Designing an antibody Fv against the Dictyostelium discoideum mitochondrial calcium uniporter

Target, from the Dictyostelium discoideum mitochondrial calcium uniporter: MHHHHHHEGELKTIMGQAKVSKLQEKMKLDPRSKITFNDFKGIAKEVGIEEKEINSVSNALAQSGSIIYLPNSLNENLKTSVFTKPAHIYQSLEHILDIENKGVG

Starting Fv, with VH and VL each numbered sequentially: VH: QVHLVQSGAEVKEPGSSVTVSCKASGGTFSKLMISWVRQAPGQGLEWMGGIILIFETATSAQRFQGRVTFTADESTTTVYMDLSSLRSDDTAVYYCARPPVVRRPGGGYELRNVLDSWGQGTLVTVSS VL: EIVMTQSPATLSLSSGERATLSCRASRSVGNYLAWYQQKPGQAPRLLIYDASKRMTGFSARFAGSGSGTEFTLTISSLQSEDSAIYYCQQDLNIDSVTFGQGTKVEIK

Computed backbone of the complex, before any changes:
């Protein structure tokens, strides 16, 4: 249960989550499924996400499965690319391994 | 189930090139990635690289850079490994293999390179 | 490149004994560690992923443990069908995969 407080830090956290949700909505409506990381940053800045926040936001979205992003790749094309519509691919896969060890086909 | 069926064995001269194909059949073609692993006779497994299909991008282990090319033809659900400048120590069984995705506890997914589906292997022999 | 080192090279045991296979990474791979079983003339089979998650189709006799740089595969009561070569593999980054050199398990 998320407990709501009127502390300065919690208001910024709530507004930060709203910005991330707006980013996700913009990416969902964008017809492109593959964009550059610079494009991703541009969209993030349009919704008020600051440059210093972009790496943490991209990591959070990758961890949640909202994007596929490989910033640590040695391949220049991979590390500058963001795939923004992974849900369709994941829904069609027959082999999904769970960390909880369910969904192994 | 997806089955990975590879092209047949090859005998090659030193200095030539080889192409090994890997066709997905019997199921849904993976749109994420295909990896290639080779095994010299009596030796261990060696990851060569692969192709990440959603990015249309290949990656390779450093020792093969400049010699190996990975490509895909989605219309035939086939991926290809091209290895050039062959020498006798390239004699090996070449496998294609497919990773799953791994589901996180929070409901997201992580792209992984653990290999749960393997082709039957293709023996490439390079004459001395 | 992350080097994976397995020991011993060969493990020769009697049926019913406990087998312990070791895998060490040259730097931390977290839990990004898999084990494979390979029998003669066959492709490898994924046995364990995420250090300890056993794949469907393998007996509960197989157990993986460890994290970071040191990992262990244990076969609690060795059966004749477990005679194979076992490989560990890290996938910390999907474009930089390495395997250990293998441990051959054989029944006396």
């Amino acid at each position: 249960m998320h407990h709501h407080h009127h502390h300065e830090g919690e208001l910024k956290t709530i507004m930060g989550q709203a910005k991330v949700s707006k980013l996700q909505e913009k990416m969902k409506l964008d017809p492109r499924s593959k964009i550059t990381f610079n494009d991703f940053k541009g969209i993030a800045k349009e919704v008020g996400i600051e440059e210093k926040e972009i790496n943490s936001v991209s990591n959070a979205l990758a961890q949640s499965g909202s994007i596929i992003y490989l910033p640590n790749s040695l391949n220049e094309n991979l590390k500058t690319s963001v795939f923004t519509k992974p849900a369709h691919i994941y829904q069609s896969l027959e082999h999904i391994l769970d960390i909880e060890n369910k969904g192994v086909g | 189930q997806v089955h990975l069926v590879q092209s047949g064995a090859e005998v090659k001269e030193p200095g030539s090139s080889v192409t090994v194909s890997c066709k997905a059949s019997g199921g849904t073609f993976s749109k994420l990635m295909i990896s290639w692993v080779r095994q010299a006779p009596g030796q261990g497994l060696e990851w060569m690289g692969g192709i990440i299909l959603i990015f249309e991008t290949a990656t390779s282990a450093q020792r093969f850079q400049g010699r190996v090319t990975f490509t895909a033809d989605e219309s035939t659900t086939t991926v290809y490994m091209d290895l050039s400048s062959l020498r006798s120590d390239d004699t090996a069984v070449y496998y294609c293999a497919r990773p799953p995705v791994v589901r996180r506890p929070g409901g997201g997914y992580e792209l992984r390179n653990v290999l749960d589906s393997w082709g039957q292997g293709t023996l490439v022999t390079v004459s001395s | 490149e992350i080097v994976m080192t397995q020991s011993p090279a060969t493990l020769s045991l009697s049926s019913g004994e406990r087998a312990t296979l070791s895998c060490r990474a040259s730097r931390s791979v977290g839990n990004y560690l898999a084990w494979y079983q390979q029998k003669p003339g066959q492709a490898p089979r994924l046995l364990i992923y995420d250090a300890s998650k056993r794949m469907t189709g393998f007996s509960a006799r197989f157990a993986g443990s460890g994290s970071g740089t040191e990992f262990t595969l244990t076969i609690s009561s060795l059966q004749s069908e477990d005679s194979a070569i076992y490989y560990c593999q890290q996938d910390l980054n999907i474009d930089s995969v390495t395997f250990g050199q293998g441990t051959k398990v054989e029944i006396k």

Every structure and outcome described here is a prediction, and none rests on a binding measurement.

Variant 1. VH V102N ranks worse than the starting design, which serves as the reference until a variant improves on it. VH Val102, in CDR-H3, rests against target Ile99, whereas the asparagine variant cannot be placed reliably on the target. A polar amide is probably a poor partner for this hydrocarbon surface.

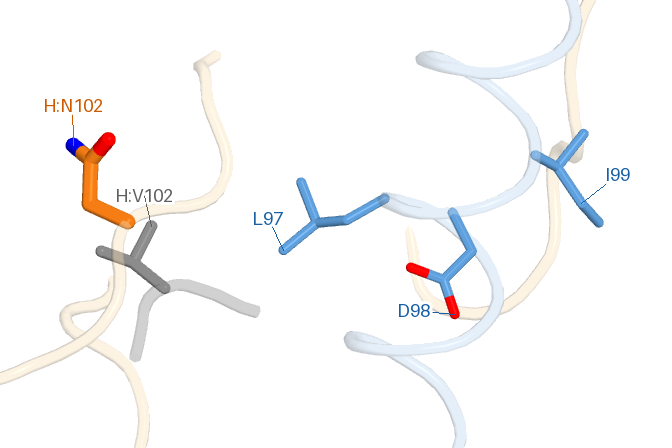
VH V102N near target Leu97, Asp98 and Ile99, with the old side chain gray, the new one orange and target residues blue. Here and below, any dashes link polar atoms that lie close in one sampled model; some don't hold up in repeat predictions, and the text doesn't count them.

Variant 2. VH G27D is predicted to destabilize the complex. This CDR-H1 glycine only grazes target Glu94, and aspartate leaves the binding geometry uncertain. Repulsion between the carboxylates is a plausible cause, as is the loss of glycine's backbone freedom.

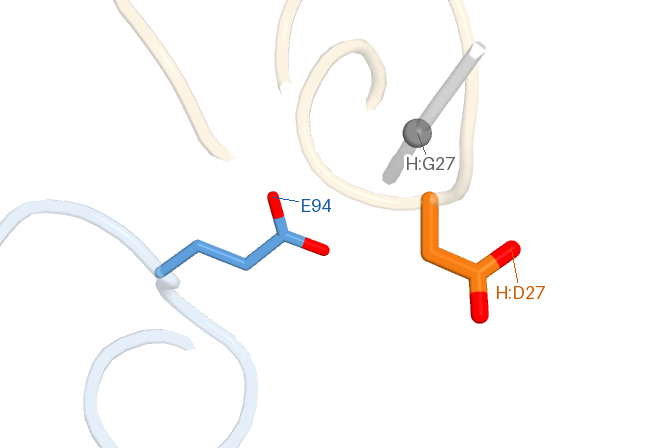
VH G27D near target Glu94, with the variant laid onto the earlier design's pose.

Variant 3. VL D95I is computed to be unfavorable. In CDR-L3, the aspartate hydrogen bonds to target Ser73 and to the backbone of target Leu74. An isoleucine side chain can make neither bond, which may explain why no dependable model of the complex emerges.

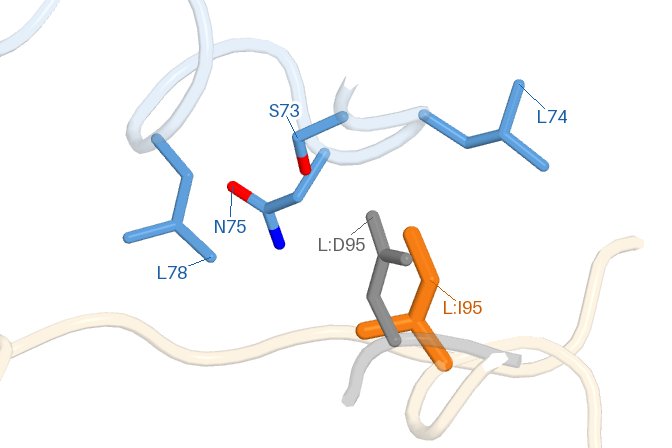
VL D95I beside target Ser73, Leu74, Asn75 and Leu78.

Variant 4. VH K31H+P100V+V101F is predicted to stabilize the complex and becomes the reference. In CDR-H1, VH His31 keeps the lysine's contact with target Ile89, while in CDR-H3, VH position 100 trades target Leu97 for Ile99. Where VH Val101 meets target Tyr90 and Ile96, phenylalanine reaches target Ile68, Ile89, Tyr90 and Leu93. VL Met55 also gains a contact with target Lys102. The aromatic ring appears to suit the broad hydrophobic patch, but this comparison cannot divide the credit among the mutations.

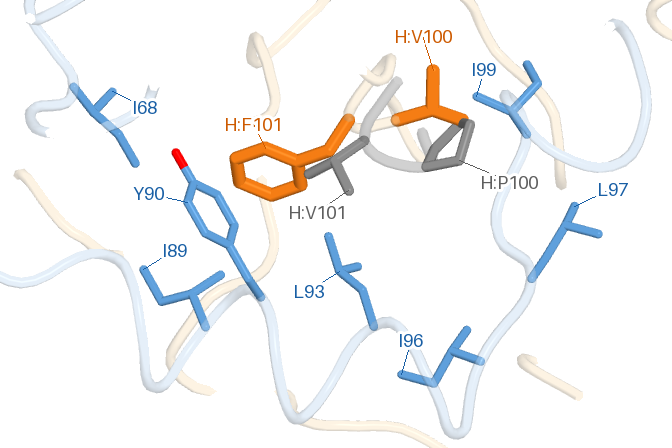
VH P100V+V101F among target Ile68, Ile89, Tyr90, Leu93, Ile96, Leu97 and Ile99.

Variant 5. VH E56D ranks about level with the reference and is not kept. The CDR-H2 glutamate forms a salt bridge with target Lys34, which the shorter aspartate scarcely reaches, and VL Met55 loses target Lys102. Neither interaction seems to contribute much.

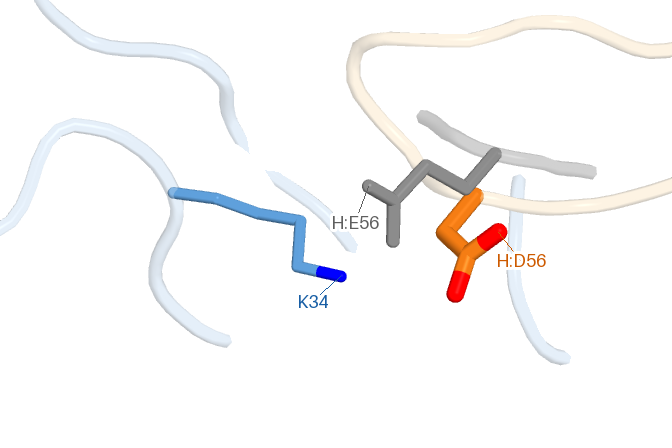
VH E56D beside target Lys34.

Variant 6. For the reversion VH F101V, the predicted effect is negative. Removing the ring from target Ile68, Ile89, Tyr90 and Leu93 leaves the Fv without a well-defined placement. This isolates one mutation from variant 4 and supports phenylalanine in this background, presumably because valine covers too little of the patch.

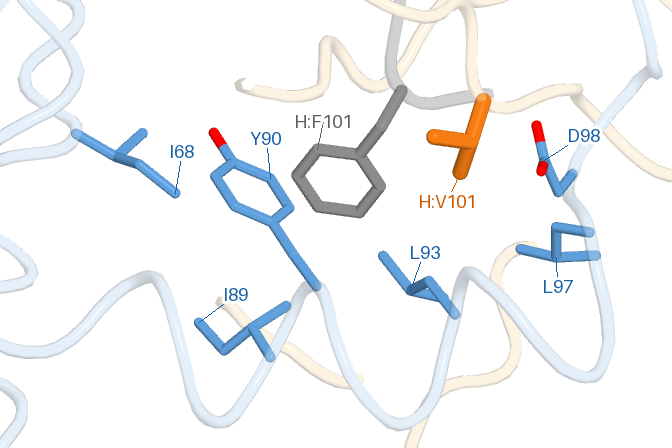
VH F101V among target Ile68, Ile89, Tyr90 and Leu93.

Variant 7. VL N93A is computed to be roughly neutral, so the reference stands. The CDR-L3 asparagine just brushes target Asn72, and alanine sits against it more fully. VL Ser96 gains target Leu74 while VH Phe55 loses target Val82. The amide appears dispensable.

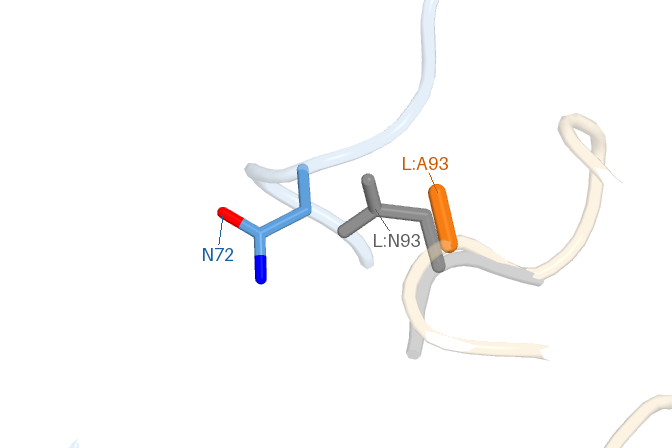
VL N93A beside target Asn72.

Variant 8. VH F55L is expected to hurt. This CDR-H2 phenylalanine nestles among target Lys34, Ile68, Leu78 and the strand residues Ser81, Val82 and Phe83. With leucine, the modelled arrangement becomes unreliable. Hydrophobicity alone seems insufficient, and the site probably needs the ring's size and flat shape.

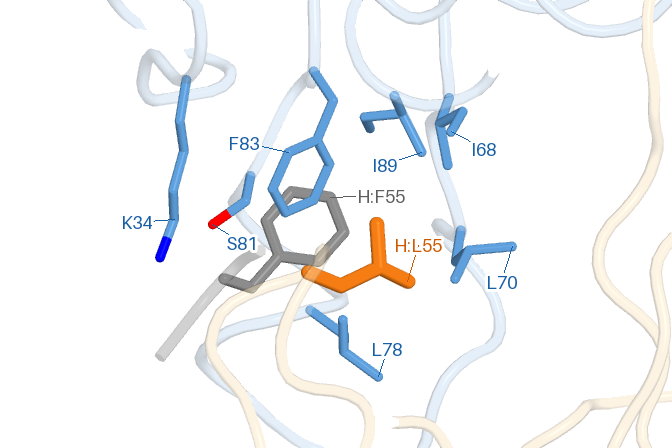
VH F55L among target Lys34, Ile68, Leu70, Leu78, Ser81 and Phe83.

Variant 9. VH I52Q ranks far worse. The isoleucine, also in CDR-H2, lies against target Leu78, and the glutamine variant yields no convincing complex. Burying an amide against leucine would cost hydrogen bonds to water without replacing them, a likely source of the large penalty.

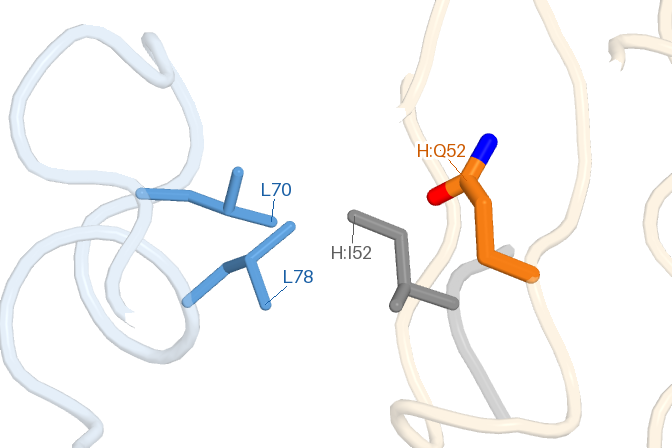
VH I52Q beside target Leu70 and Leu78.

Variant 10. VH I54M leaves the ranking essentially unchanged and is not adopted. Methionine at this CDR-H2 position contacts target Ile68, Phe83 and Ile89 just as isoleucine does, although VL Met55 loses target Lys102. The site apparently accepts another nonpolar side chain of similar size.

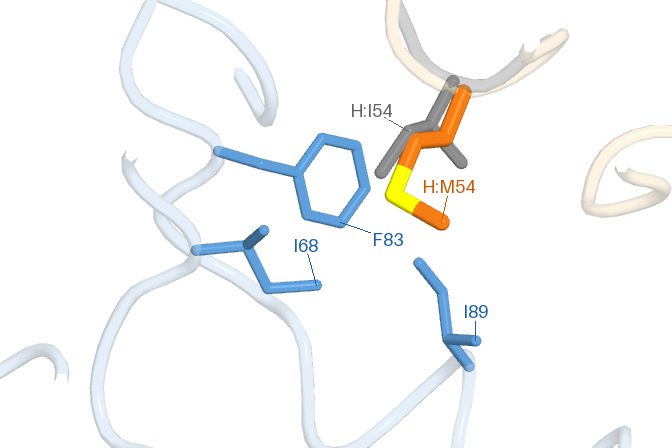
VH I54M against target Ile68, Phe83 and Ile89.

Variant 11. VL S96L is expected to help and is carried into the reference. The CDR-L3 serine has no persistent contact with the target, whereas leucine lightly touches target Leu74. Extra nonpolar surface beside that loop may be useful, though so marginal a contact is only a tentative explanation.

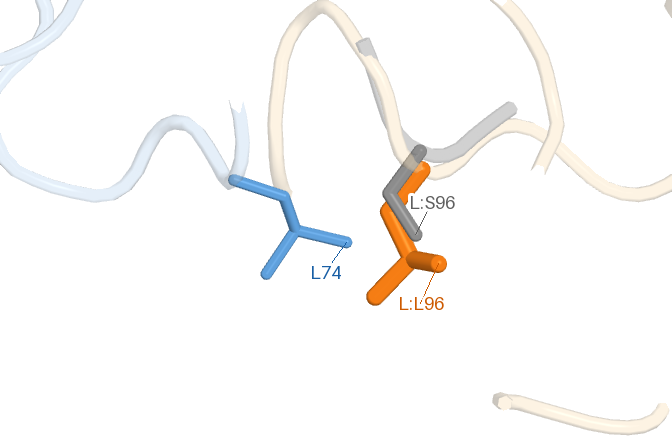
VL S96L beside target Leu74.

Variant 12. VH Y109P is computed to be favorable and gives the new reference. Proline preserves the tyrosine's contact with target Tyr90, and neighboring VH Gly108 gains a main-chain hydrogen bond to the backbone of target Gln63. Because proline restricts backbone rotation, it may hold CDR-H3 in a shape that allows this bond.

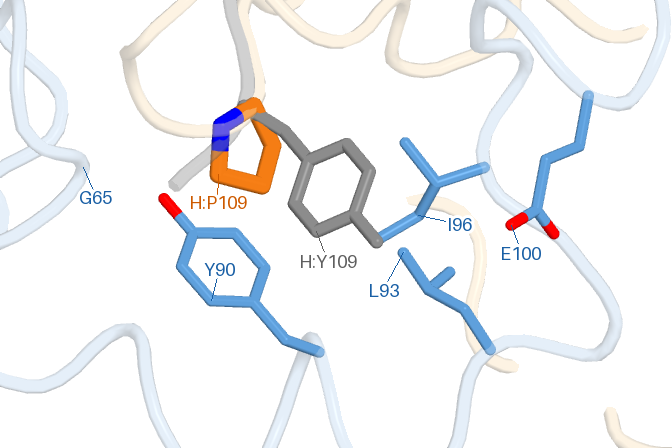
VH Y109P near target Gly65, Tyr90, Leu93 and Ile96.

Variant 13. VH R104W is predicted to destabilize the complex severely. The CDR-H3 arginine lies along target Gln63 and hydrogen bonds to the backbone of target Ala62. Tryptophan keeps only the Gln63 contact. Although VH Val102 gains target Ile99, VH Ile54 loses target Phe83, and VH Phe55 loses target Lys34 and Val82. A long, flexible donor probably suits this helix end, while a rigid indole seems to disturb packing as far away as CDR-H2.

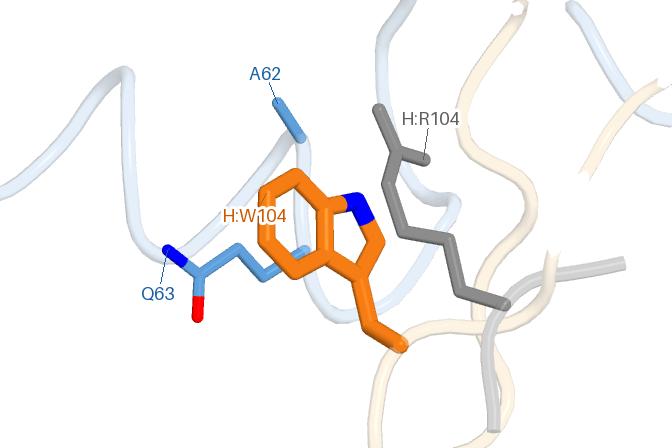
VH R104W beside target Ala62 and Gln63.

Variant 14. VH P99L ranks better and becomes the reference. Neither residue at this CDR-H3 position makes lasting contact with the target, so contacts do not explain the gain. An effect on loop conformation is possible.

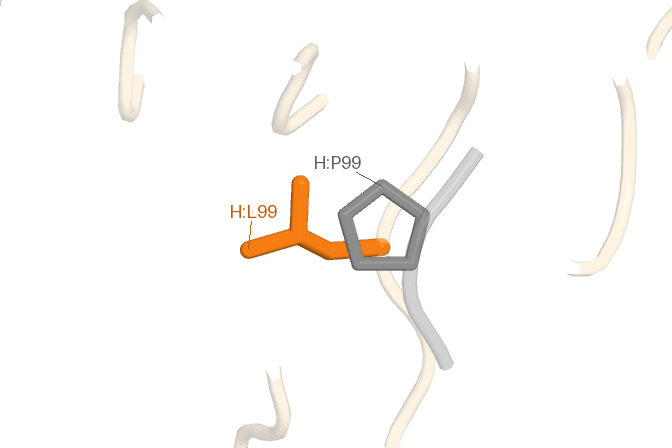
VH P99L, with no target residue close enough to be drawn.

Variant 15. The predicted effect of VH T57L is strongly negative. The CDR-H2 threonine fits against target Asn77 and Leu78, but leucine meets target Asn75 instead, and the Fv shifts. VL Asn93 gains target Asn72, while VH Ile52 loses target Leu78 and VH Ile54 loses target Ile68 and Phe83. The larger side chain may pry its neighbors off their hydrophobic partners.

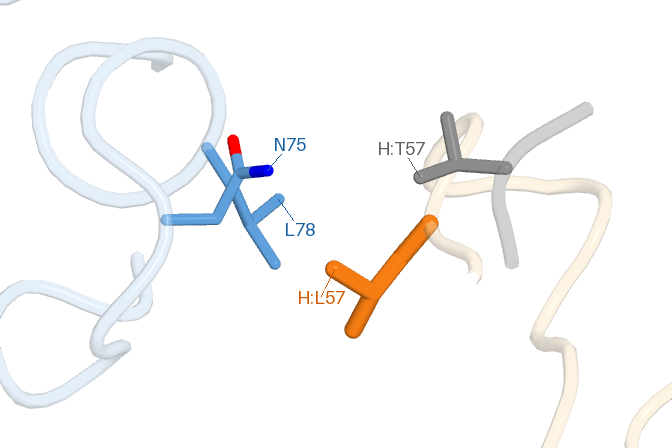
VH T57L near target Asn75 and Leu78, with the old binder laid onto the new pose.

Variant 16. VH T59W has little predicted effect and is not retained. Both side chains contact target Asn75 and Leu78 from CDR-H2. VL Asn93 gains a hydrogen bond to the backbone of target Asn72, but VL Asp95 loses its bond to that of target Asn75. VH Ile54 and Phe55 also lose target Ile68 and Leu70, respectively. Bulk is tolerated here, perhaps because gains and losses cancel.

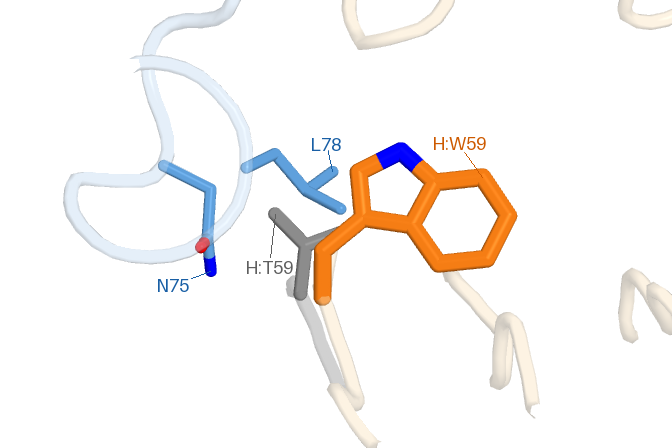
VH T59W beside target Asn75 and Leu78.

Variant 17. VH G108L + VH L111T + VL T56P is computed to be highly unfavorable. In the reference, VH Gly108 shares a backbone hydrogen bond with target Gln63, VH Leu111 in the same loop skims target Leu70, and VL Thr56 in CDR-L2 skims target Asn101. The variant has no trustworthy placement. Replacing the glycine may distort CDR-H3, but no single mutation can be blamed.

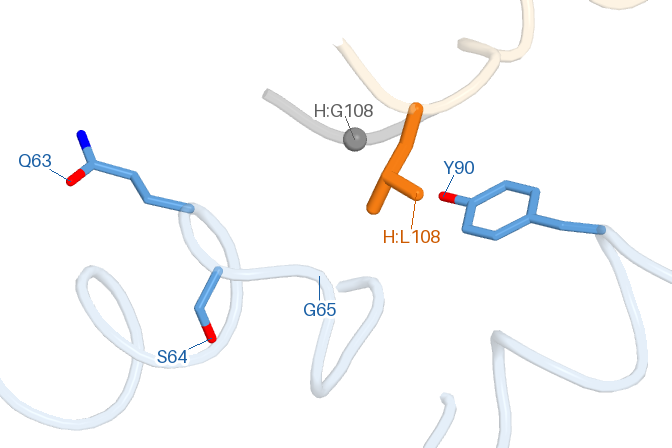
VH G108L near target Gln63, Ser64, Gly65 and Tyr90.

The best design is variant 14, which carries VH K31H+P99L+P100V+V101F+Y109P and VL S96L. It ranks far better than the start, and its interface is predicted with confidence.

Final sequence: VH: QVHLVQSGAEVKEPGSSVTVSCKASGGTFSHLMISWVRQAPGQGLEWMGGIILIFETATSAQRFQGRVTFTADESTTTVYMDLSSLRSDDTAVYYCARLVFVRRPGGGPELRNVLDSWGQGTLVTVSS VL: EIVMTQSPATLSLSSGERATLSCRASRSVGNYLAWYQQKPGQAPRLLIYDASKRMTGFSARFAGSGSGTEFTLTISSLQSEDSAIYYCQQDLNIDLVTFGQGTKVEIK

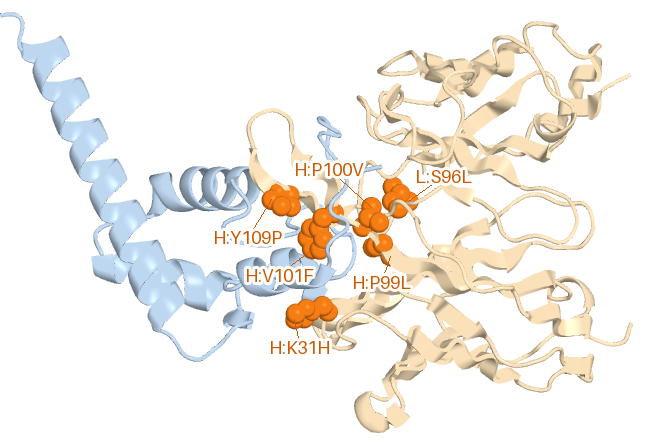
The whole final complex, with the target pale blue, the binder pale orange and side chains that differ from the start as orange spheres.

The predictions favor a binder that covers the target's hydrophobic surface with aromatic rings. VH Phe55 lies among target Ile68, Leu70, Leu78 and Phe83, and VH Phe101 spans target Ile68, Ile89, Tyr90, Leu93 and Ile96. Nonpolar side chains support them: isoleucine at VH 52, isoleucine or methionine at VH 54, valine at VH 102 and leucine at VL 96.

Around this core, the models favor hydrogen bonds to the target backbone, made by VH Arg104 and Gly108 at target Ala62 and Gln63, and by VL Asp95 at the target's Ser73 to Asn75 loop. Leucine at VH 99 and proline at VH 109 are also preferred, possibly for loop shape. VH 56, VH 59 and VL 93 tolerate the substitutions tried.

The predictions argue against shrinking either aromatic anchor, placing amides at VH 52 or 102, or introducing aspartate at VH 27. They also disfavor exchanging the polar side chains of VH Thr57, VH Arg104 and VL Asp95 for bulky hydrophobic ones.